Client: I have a thioredoxin family protein from Leptotrichiaceae, possibly just one domain of it. The target sequence is: MTNYNEYLKFNEDVYAQKQEKILPKIVIDYDTTDAIKKISKSINLMVYAEPYCPDSRAVVAVLERIRKCNPNCINIEYIPRKGNEYKLNMISEGKIPTVFLVDGIKLTTIISERPEPVKKIIESSDNPEEEIYNFRIGKYNSEIISSIIEVITKE

My starting minibinder, 68 residues long, is: MSRRRRTPEFRAYRRRYERAHRAIFRILRALRRLKRELGGNSGAVAEAIMALEDLDMDLYAEYERRAA

Computed backbone of the complex, before any changes:
Amino acid sequence: MTNYNEYLKFNEDVYAQKQEKILPKIVIDYDTTDAIKKISKSINLMVYAEPYCPDSRAVVAVLERIRKCNPNCINIEYIPRKGNEYKLNMISEGKIPTVFLVDGIKLTTIISERPEPVKKIIESSDNPEEEIYNFRIGKYNSEIISSIIEVITKE
Amino acid sequence: MSRRRRTPEFRAYRRRYERAHRAIFRILRALRRLKRELGGNSGAVAEAIMALEDLDMDLYAEYERRAA
Repeated sequence: MTNYNEYLKFNEDVYAQKQEKILPKIVIDYDTTDAIKKISKSINLMVYAEPYCPDSRAVVAVLERIRKCNPNCINIEYIPRKGNEYKLNMISEGKIPTVFLVDGIKLTTIISERPEPVKKIIESSDNPEEEIYNFRIGKYNSEIISSIIEVITKE
Repeated sequence: MSRRRRTPEFRAYRRRYERAHRAIFRILRALRRLKRELGGNSGAVAEAIMALEDLDMDLYAEYERRAA
């Protein structure tokens, strides 16, 4: 299984460095952390992402911080888009990052490029370029966290 | 809602943060244009972009902590 350490090697080292700088900046509140720690079932996520992509870096930083709250139950497999474009296009919008919940043979999309609330903010904005930048610097981390938590803390 | 968000001191801090953020965004946009004009092969410009993005991430993280 291709893990976070292998994900960091998908692209040039400078992008791994950028990814690693984001991790300590992620804030997950106590109640959310407690909910993650109480997960007792195996959670399997499949993530198409690459470190060169700044949207990927924002989402993966949250994913890794969530995984670290409960590493025994939360498993994340990373797949690069490079070399997998056809497959990704067949099962999604072909965008990275794309986050799937895996349940046997069933894939449920949690995030396609950006969380839905963030997509609405960008679509309704007079300056969508600035809102995309805002997403990448962490302004919408709460939306990333909630999109994932609402799915993985379900029964 | 945090009571800190309503104080004159917090509102002044928020305005300073917002000015800094807007300035950084404008500088980054100009640097990305410059990088394209230089053919994408300027290590110094790439380093400047990276440093400013990291600074703005730190500024937002601090702002979020104070706003909580």

How does it sit?

Consultant: Every structure and binding effect here comes from computation, with no experiment behind it. The binder presents two helices. On the first, H21, F25 and L28 gather around target Y133. On the second, M57 lies against target I22, K25 and I137, Y60 rests on G138 and K139, and acidic residues pair with target K18 and K25.

Client: Binder E53, on the second helix, forms a salt bridge with target K18. I only have budget for substitutions that improve binding. Does E53A qualify?

Consultant: It doesn't; predicted binding falls sharply, and no reliable pose emerges. Losing the negative charge may matter, though this doesn't show that the bridge itself is responsible.

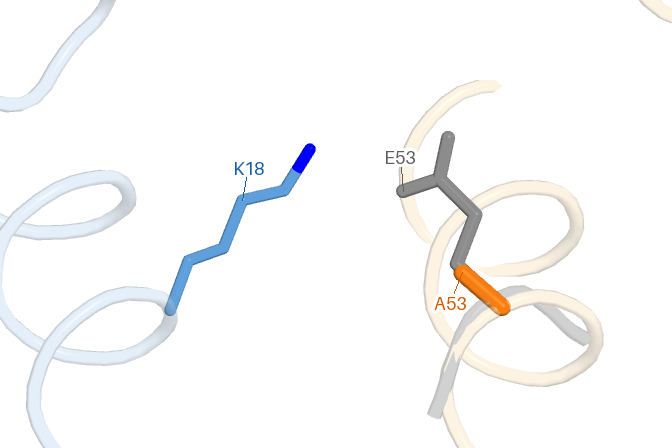
E53A laid onto the earlier pose near target K18, with the old side chain gray, the new one orange and target residues blue. Throughout, dashed lines are the polar contacts of just the one model drawn; only those that persist from model to model count as bonds in the text.

Client: Binder D56, on the same helix, touches and hydrogen-bonds to target Y133. Does D56W make the binder less sticky?

Consultant: No, it is predicted to be about equally sticky. Tryptophan lies against Y133 and I137 without that hydrogen bond, and nearby contacts rearrange. Added packing may just offset the loss. D56 stays.

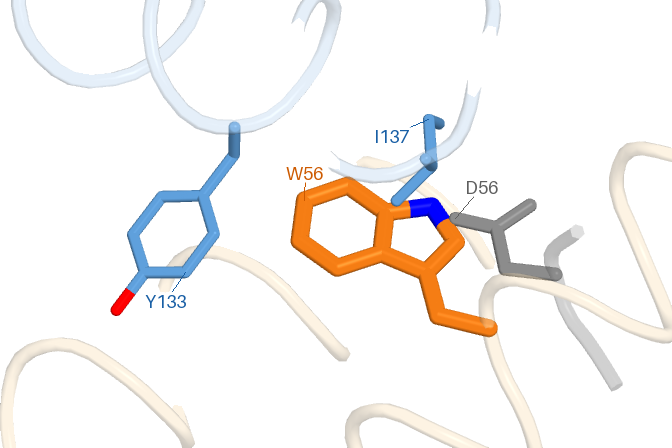
D56W with target Y133 and I137.

Client: A68, at the binder's tip, has no steady target contact. What is the expected outcome of A68L?

Consultant: Likely improved, making this the best design so far. Leucine reaches V27 in a target loop, and binder E64 now touches V27 too. Covering that hydrophobic side chain probably explains the gain, which comes even though binder E53 loses its bridge to K18.

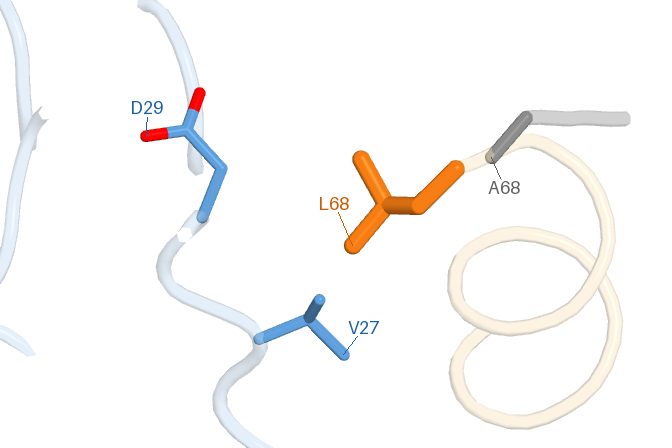
A68L with target V27 and D29.

Client: Binder E64, late in the second helix, now leans on target V27. Does E64L earn a place in my budget?

Consultant: It doesn't; predicted binding is flat. Leucine touches the same valine, so glutamate's carbon stem may already supply enough packing. E64 stays.

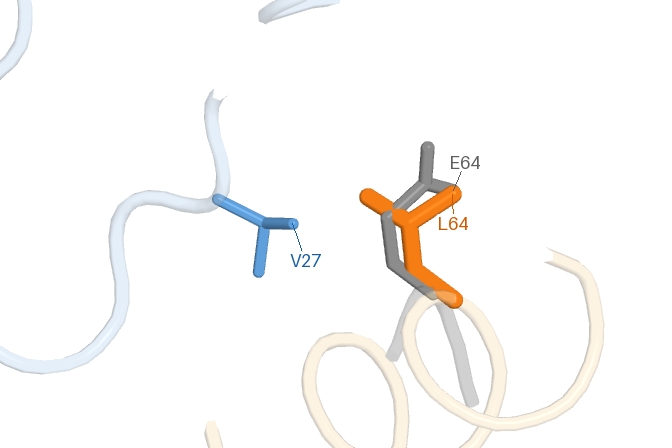
E64L with target V27.

Client: In the first helix, binder H21 contacts target Y133 and hydrogen-bonds to N134. Is H21D less sticky?

Consultant: No, the prediction is about level. Aspartate trades those contacts for a salt bridge with target K139, apparently an even exchange. H21 stays.

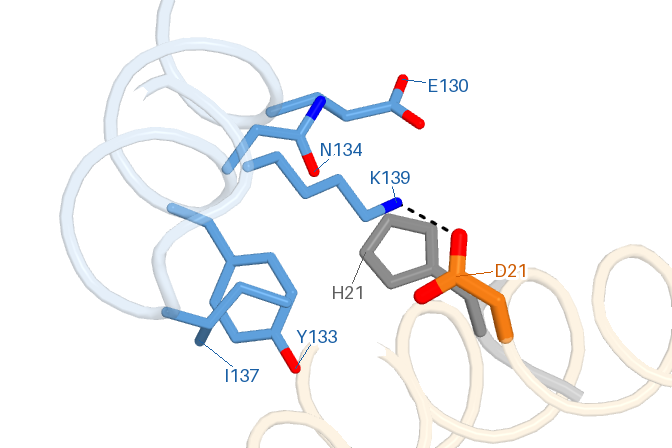
H21D with target E130, Y133, N134, I137 and K139.

Client: Binder R29, further along that helix, only grazes target N127. How should R29K compare with the best design so far?

Consultant: Likely comparable, so it isn't kept. Lysine just brushes target E129, and neither side chain seems engaged enough to matter.

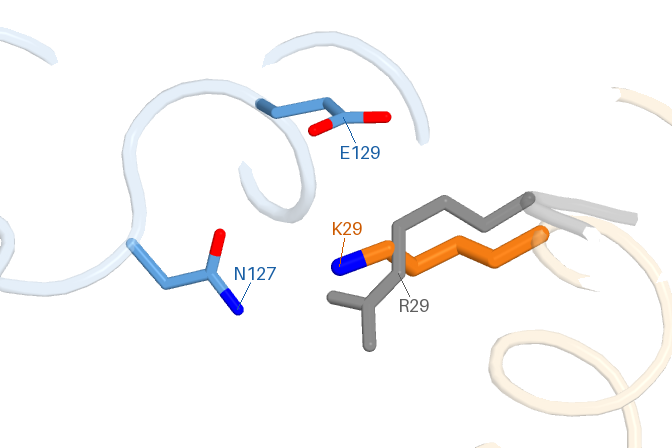
R29K with target N127 and E129.

Client: Binder F25, also in the first helix, rests on target E130 and Y133. Is F25L worth funding?

Consultant: No, computed binding hardly moves, and F25 stays. Leucine holds only Y133. Binder R29 gains a salt bridge to E130, while binder D54 switches from target K25 to K21. A smaller hydrophobic residue seems sufficient here.

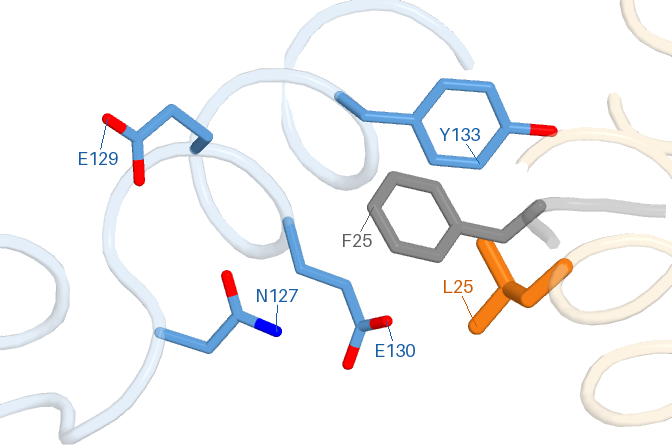
F25L with target N127, E129, E130 and Y133.

Client: Binder A67 ends the second helix and makes no lasting target contact. Does A67G reduce stickiness?

Consultant: No, it is predicted to be stickier, and joins A68L in the best design so far. Glycine makes no steady contact either, so the contacts don't explain this. A more flexible helix end might help L68 settle, but that is conjecture.

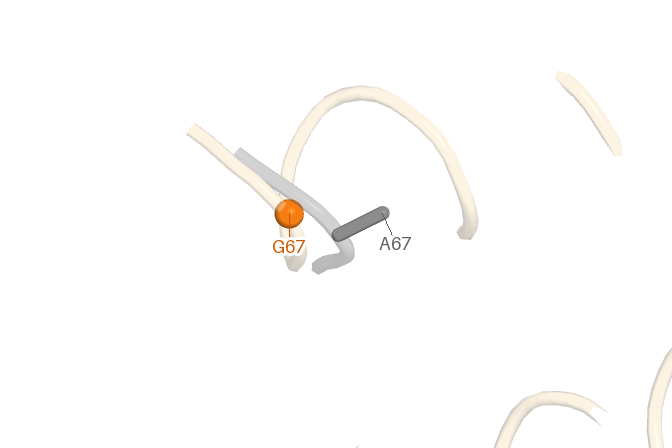
A67G, with no target residue close enough to be drawn.

Client: Binder Y60, on the second helix, lies against target G138 and K139 and hydrogen-bonds to the K139 backbone. What do you expect from Y60F?

Consultant: Likely better binding, so the best design so far now includes it. Phenylalanine keeps both packing contacts without the hydrogen bond. Binder H21 gains contact with K139, and D54 loses its bridge to target K25. The ring seems to be what counts; the hydroxyl may not repay the cost of shedding water.

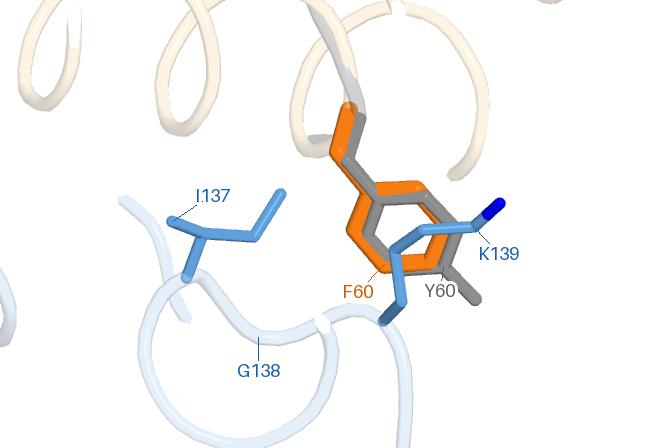
Y60F with target I137, G138 and K139.

Client: Next door, binder A61 sits against target K25. Does A61D make the budget?

Consultant: It doesn't; predicted binding drops steeply, with no dependable pose. Although aspartate could pair with lysine, this spot may be too tight for a larger, charged group.

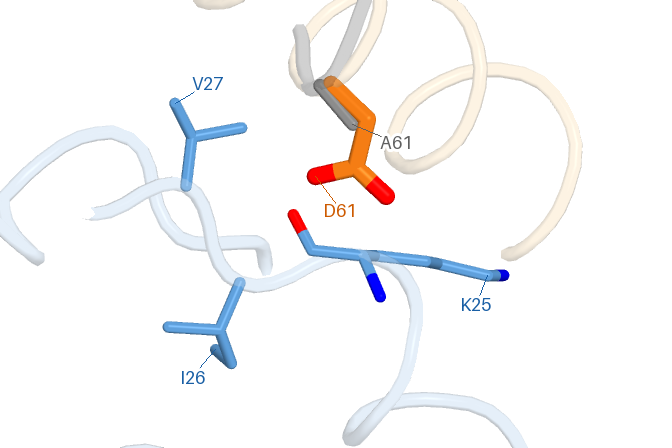
A61D laid onto the earlier pose near target K25, I26 and V27.

Client: Binder R29 now lightly brushes target N127 and E129. Does reversing its charge with R29E cost stickiness?

Consultant: No, modelled stickiness is about the same. Glutamate has no steady target contact. With lysine also neutral in effect, this position looks peripheral. R29 stays.

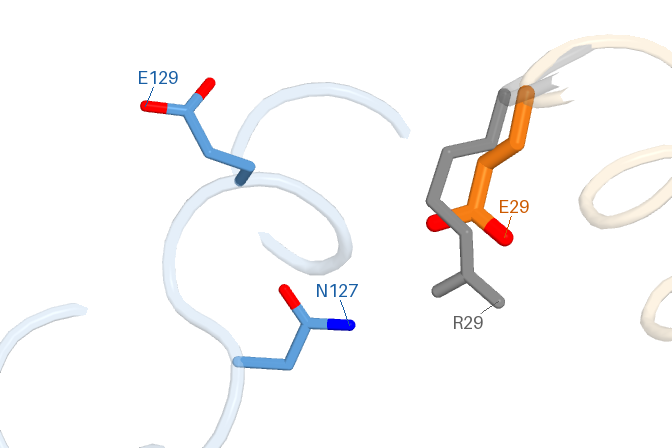
R29E with target N127 and E129.

Client: In the best design so far, binder E53 only grazes target Y133. What is the expected outcome of E53A in this setting?

Consultant: Likely severely impaired. Alanine skims Y133 and I137, and binder D58 stops packing against target K25. Such small changes don't explain the drop. Since the K18 bridge is already absent, glutamate may contribute through longer-range attraction or by supporting the binder's own structure.

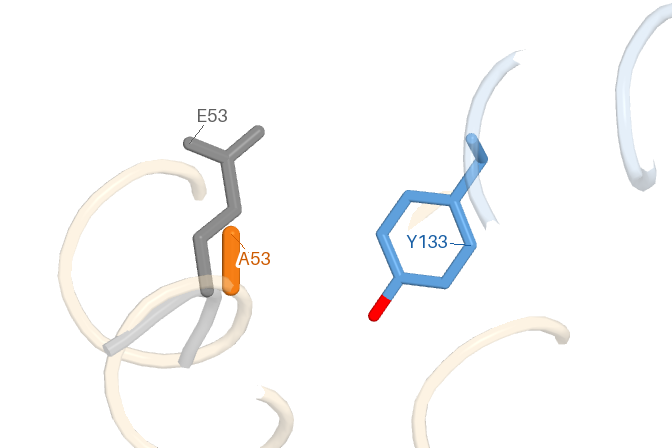
E53A with target Y133.

Client: At that same lightly touching position, would E53K qualify for my budget?

Consultant: It wouldn't; predicted binding is far weaker. The pose shifts, with lysine forming salt bridges to target D55 and E113 and a hydrogen bond to the I96 backbone, but sitting near positive R114 and R136. Binder H21, M50 and M57 lose their packing on Y133, K18 and I22, respectively. Together with alanine, this suggests the negative charge helps hold the original arrangement.

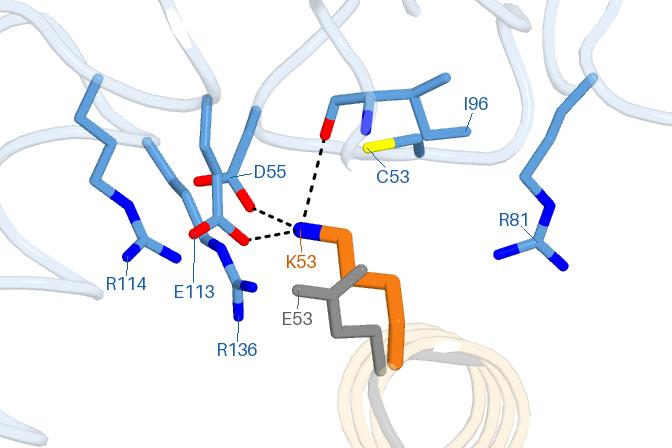
E53K, with the old binder laid onto the new pose, among target C53, D55, R81, I96, E113, R114 and R136.

Client: Binder F25 still lies on target E130 and Y133. Is F25V less sticky?

Consultant: No, it is expected to stick about as well, and isn't kept. Valine retains both contacts. Binder L68 picks up target Y30, while H21, M50 and D58 each lose some packing. As with leucine, the aromatic ring appears dispensable.

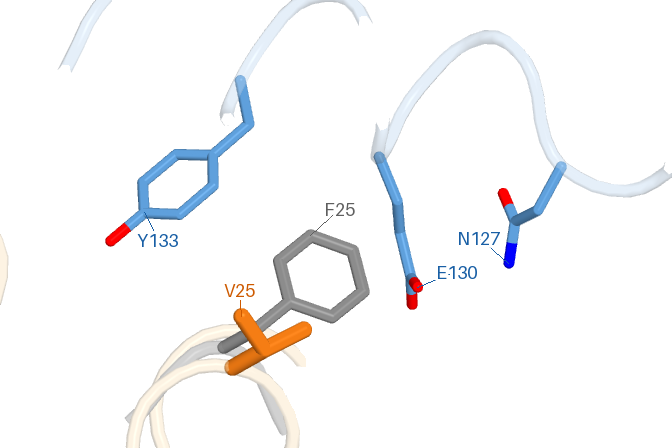
F25V with target N127, E130 and Y133.

Client: Binder M57, midway along the second helix, nestles against target I22 and I137. What is the forecast for M57F?

Consultant: Likely much worse than the best design so far. Phenylalanine keeps both isoleucines and adds target K25 and G138, but touching more need not mean fitting better. A rigid ring may crowd a space that flexible methionine fills comfortably.

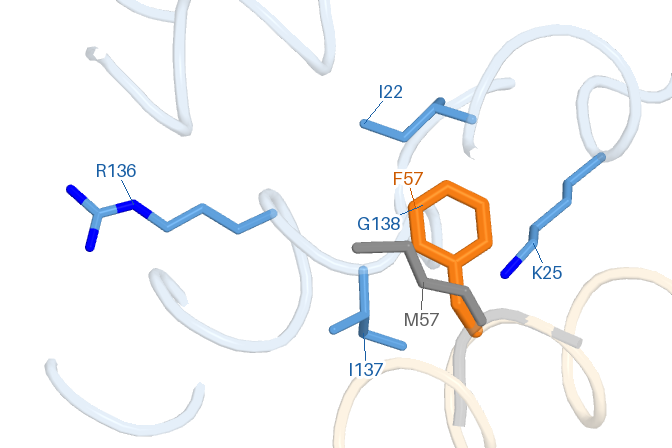
M57F with target I22, K25, R136, I137 and G138.

Client: Would M57W, replacing that methionine between the target isoleucines, merit the spending?

Consultant: No, computed binding goes down heavily. Tryptophan touches everything phenylalanine does, plus target R136, while binder D58 loses its packing on K25. Both results point to a site that resists bulky rings.

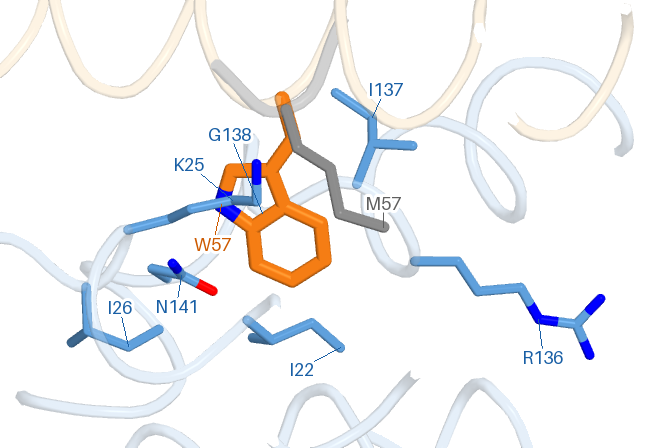
M57W with target I22, K25, I26, R136, I137, G138 and N141.

Client: Binder A61 still rests on target K25. Does A61E leave the binder less sticky?

Consultant: Yes, much less sticky in the prediction, and no convincing pose forms. Glutamate's longer reach fares like aspartate, suggesting that this close approach has no room for an acid. Size and charge can't be separated, since both substitutions add both.

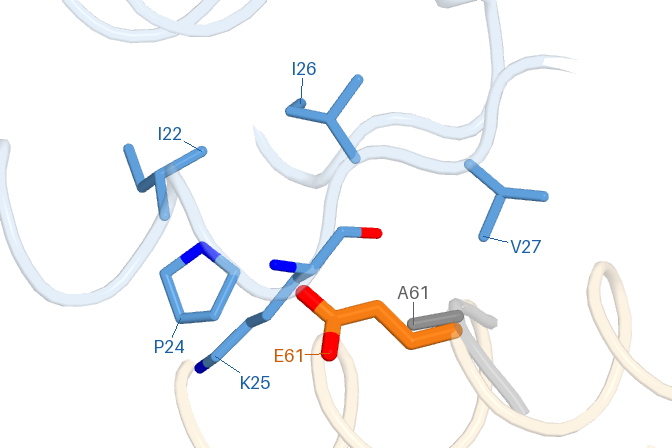
A61E laid onto the earlier pose near target I22, P24, K25, I26 and V27.

Client: Which design is best overall?

Consultant: The one combining Y60F, A67G and A68L. It is predicted to bind far better than the start, with a confidently modelled interface. Its sequence is: MSRRRRTPEFRAYRRRYERAHRAIFRILRALRRLKRELGGNSGAVAEAIMALEDLDMDLFAEYERRGL

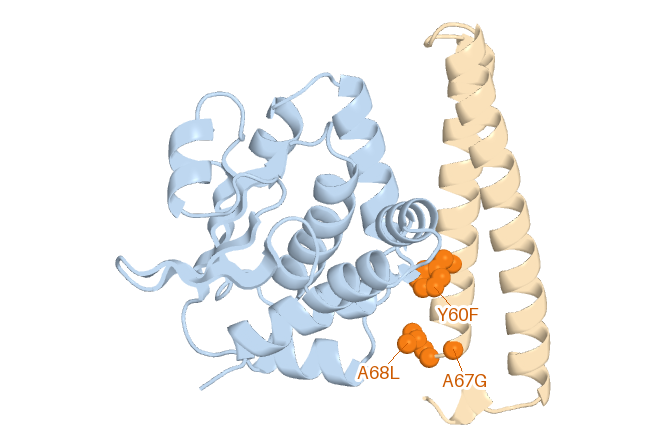
The final complex, with the target pale blue, the binder pale orange and side chains that differ from the start as orange spheres.

Client: What does this target want from a binder?

Consultant: The predictions favor hydrophobic packing along the binder's second helix and tail: flexible methionine at 57 against target I22 and I137, phenylalanine at 60 on G138 and K139, small alanine at 61 against K25, and leucine at 68 on V27 and D29. They also favor glycine at 67 and glutamate at 53, for reasons the contacts leave unclear.

Binder H21, F25, L28 and D56 surround target Y133, and D54 and D58 pair with target K21 and K25, though L28, D54 and D58 go untested. Positions 21, 25, 29, 56 and 64 tolerate the substitutions tried without a predicted gain. The predictions argue against alanine or lysine at 53, bulky aromatics at 57 and acids at 61, even where these seem to offer extra contacts or a charge partner.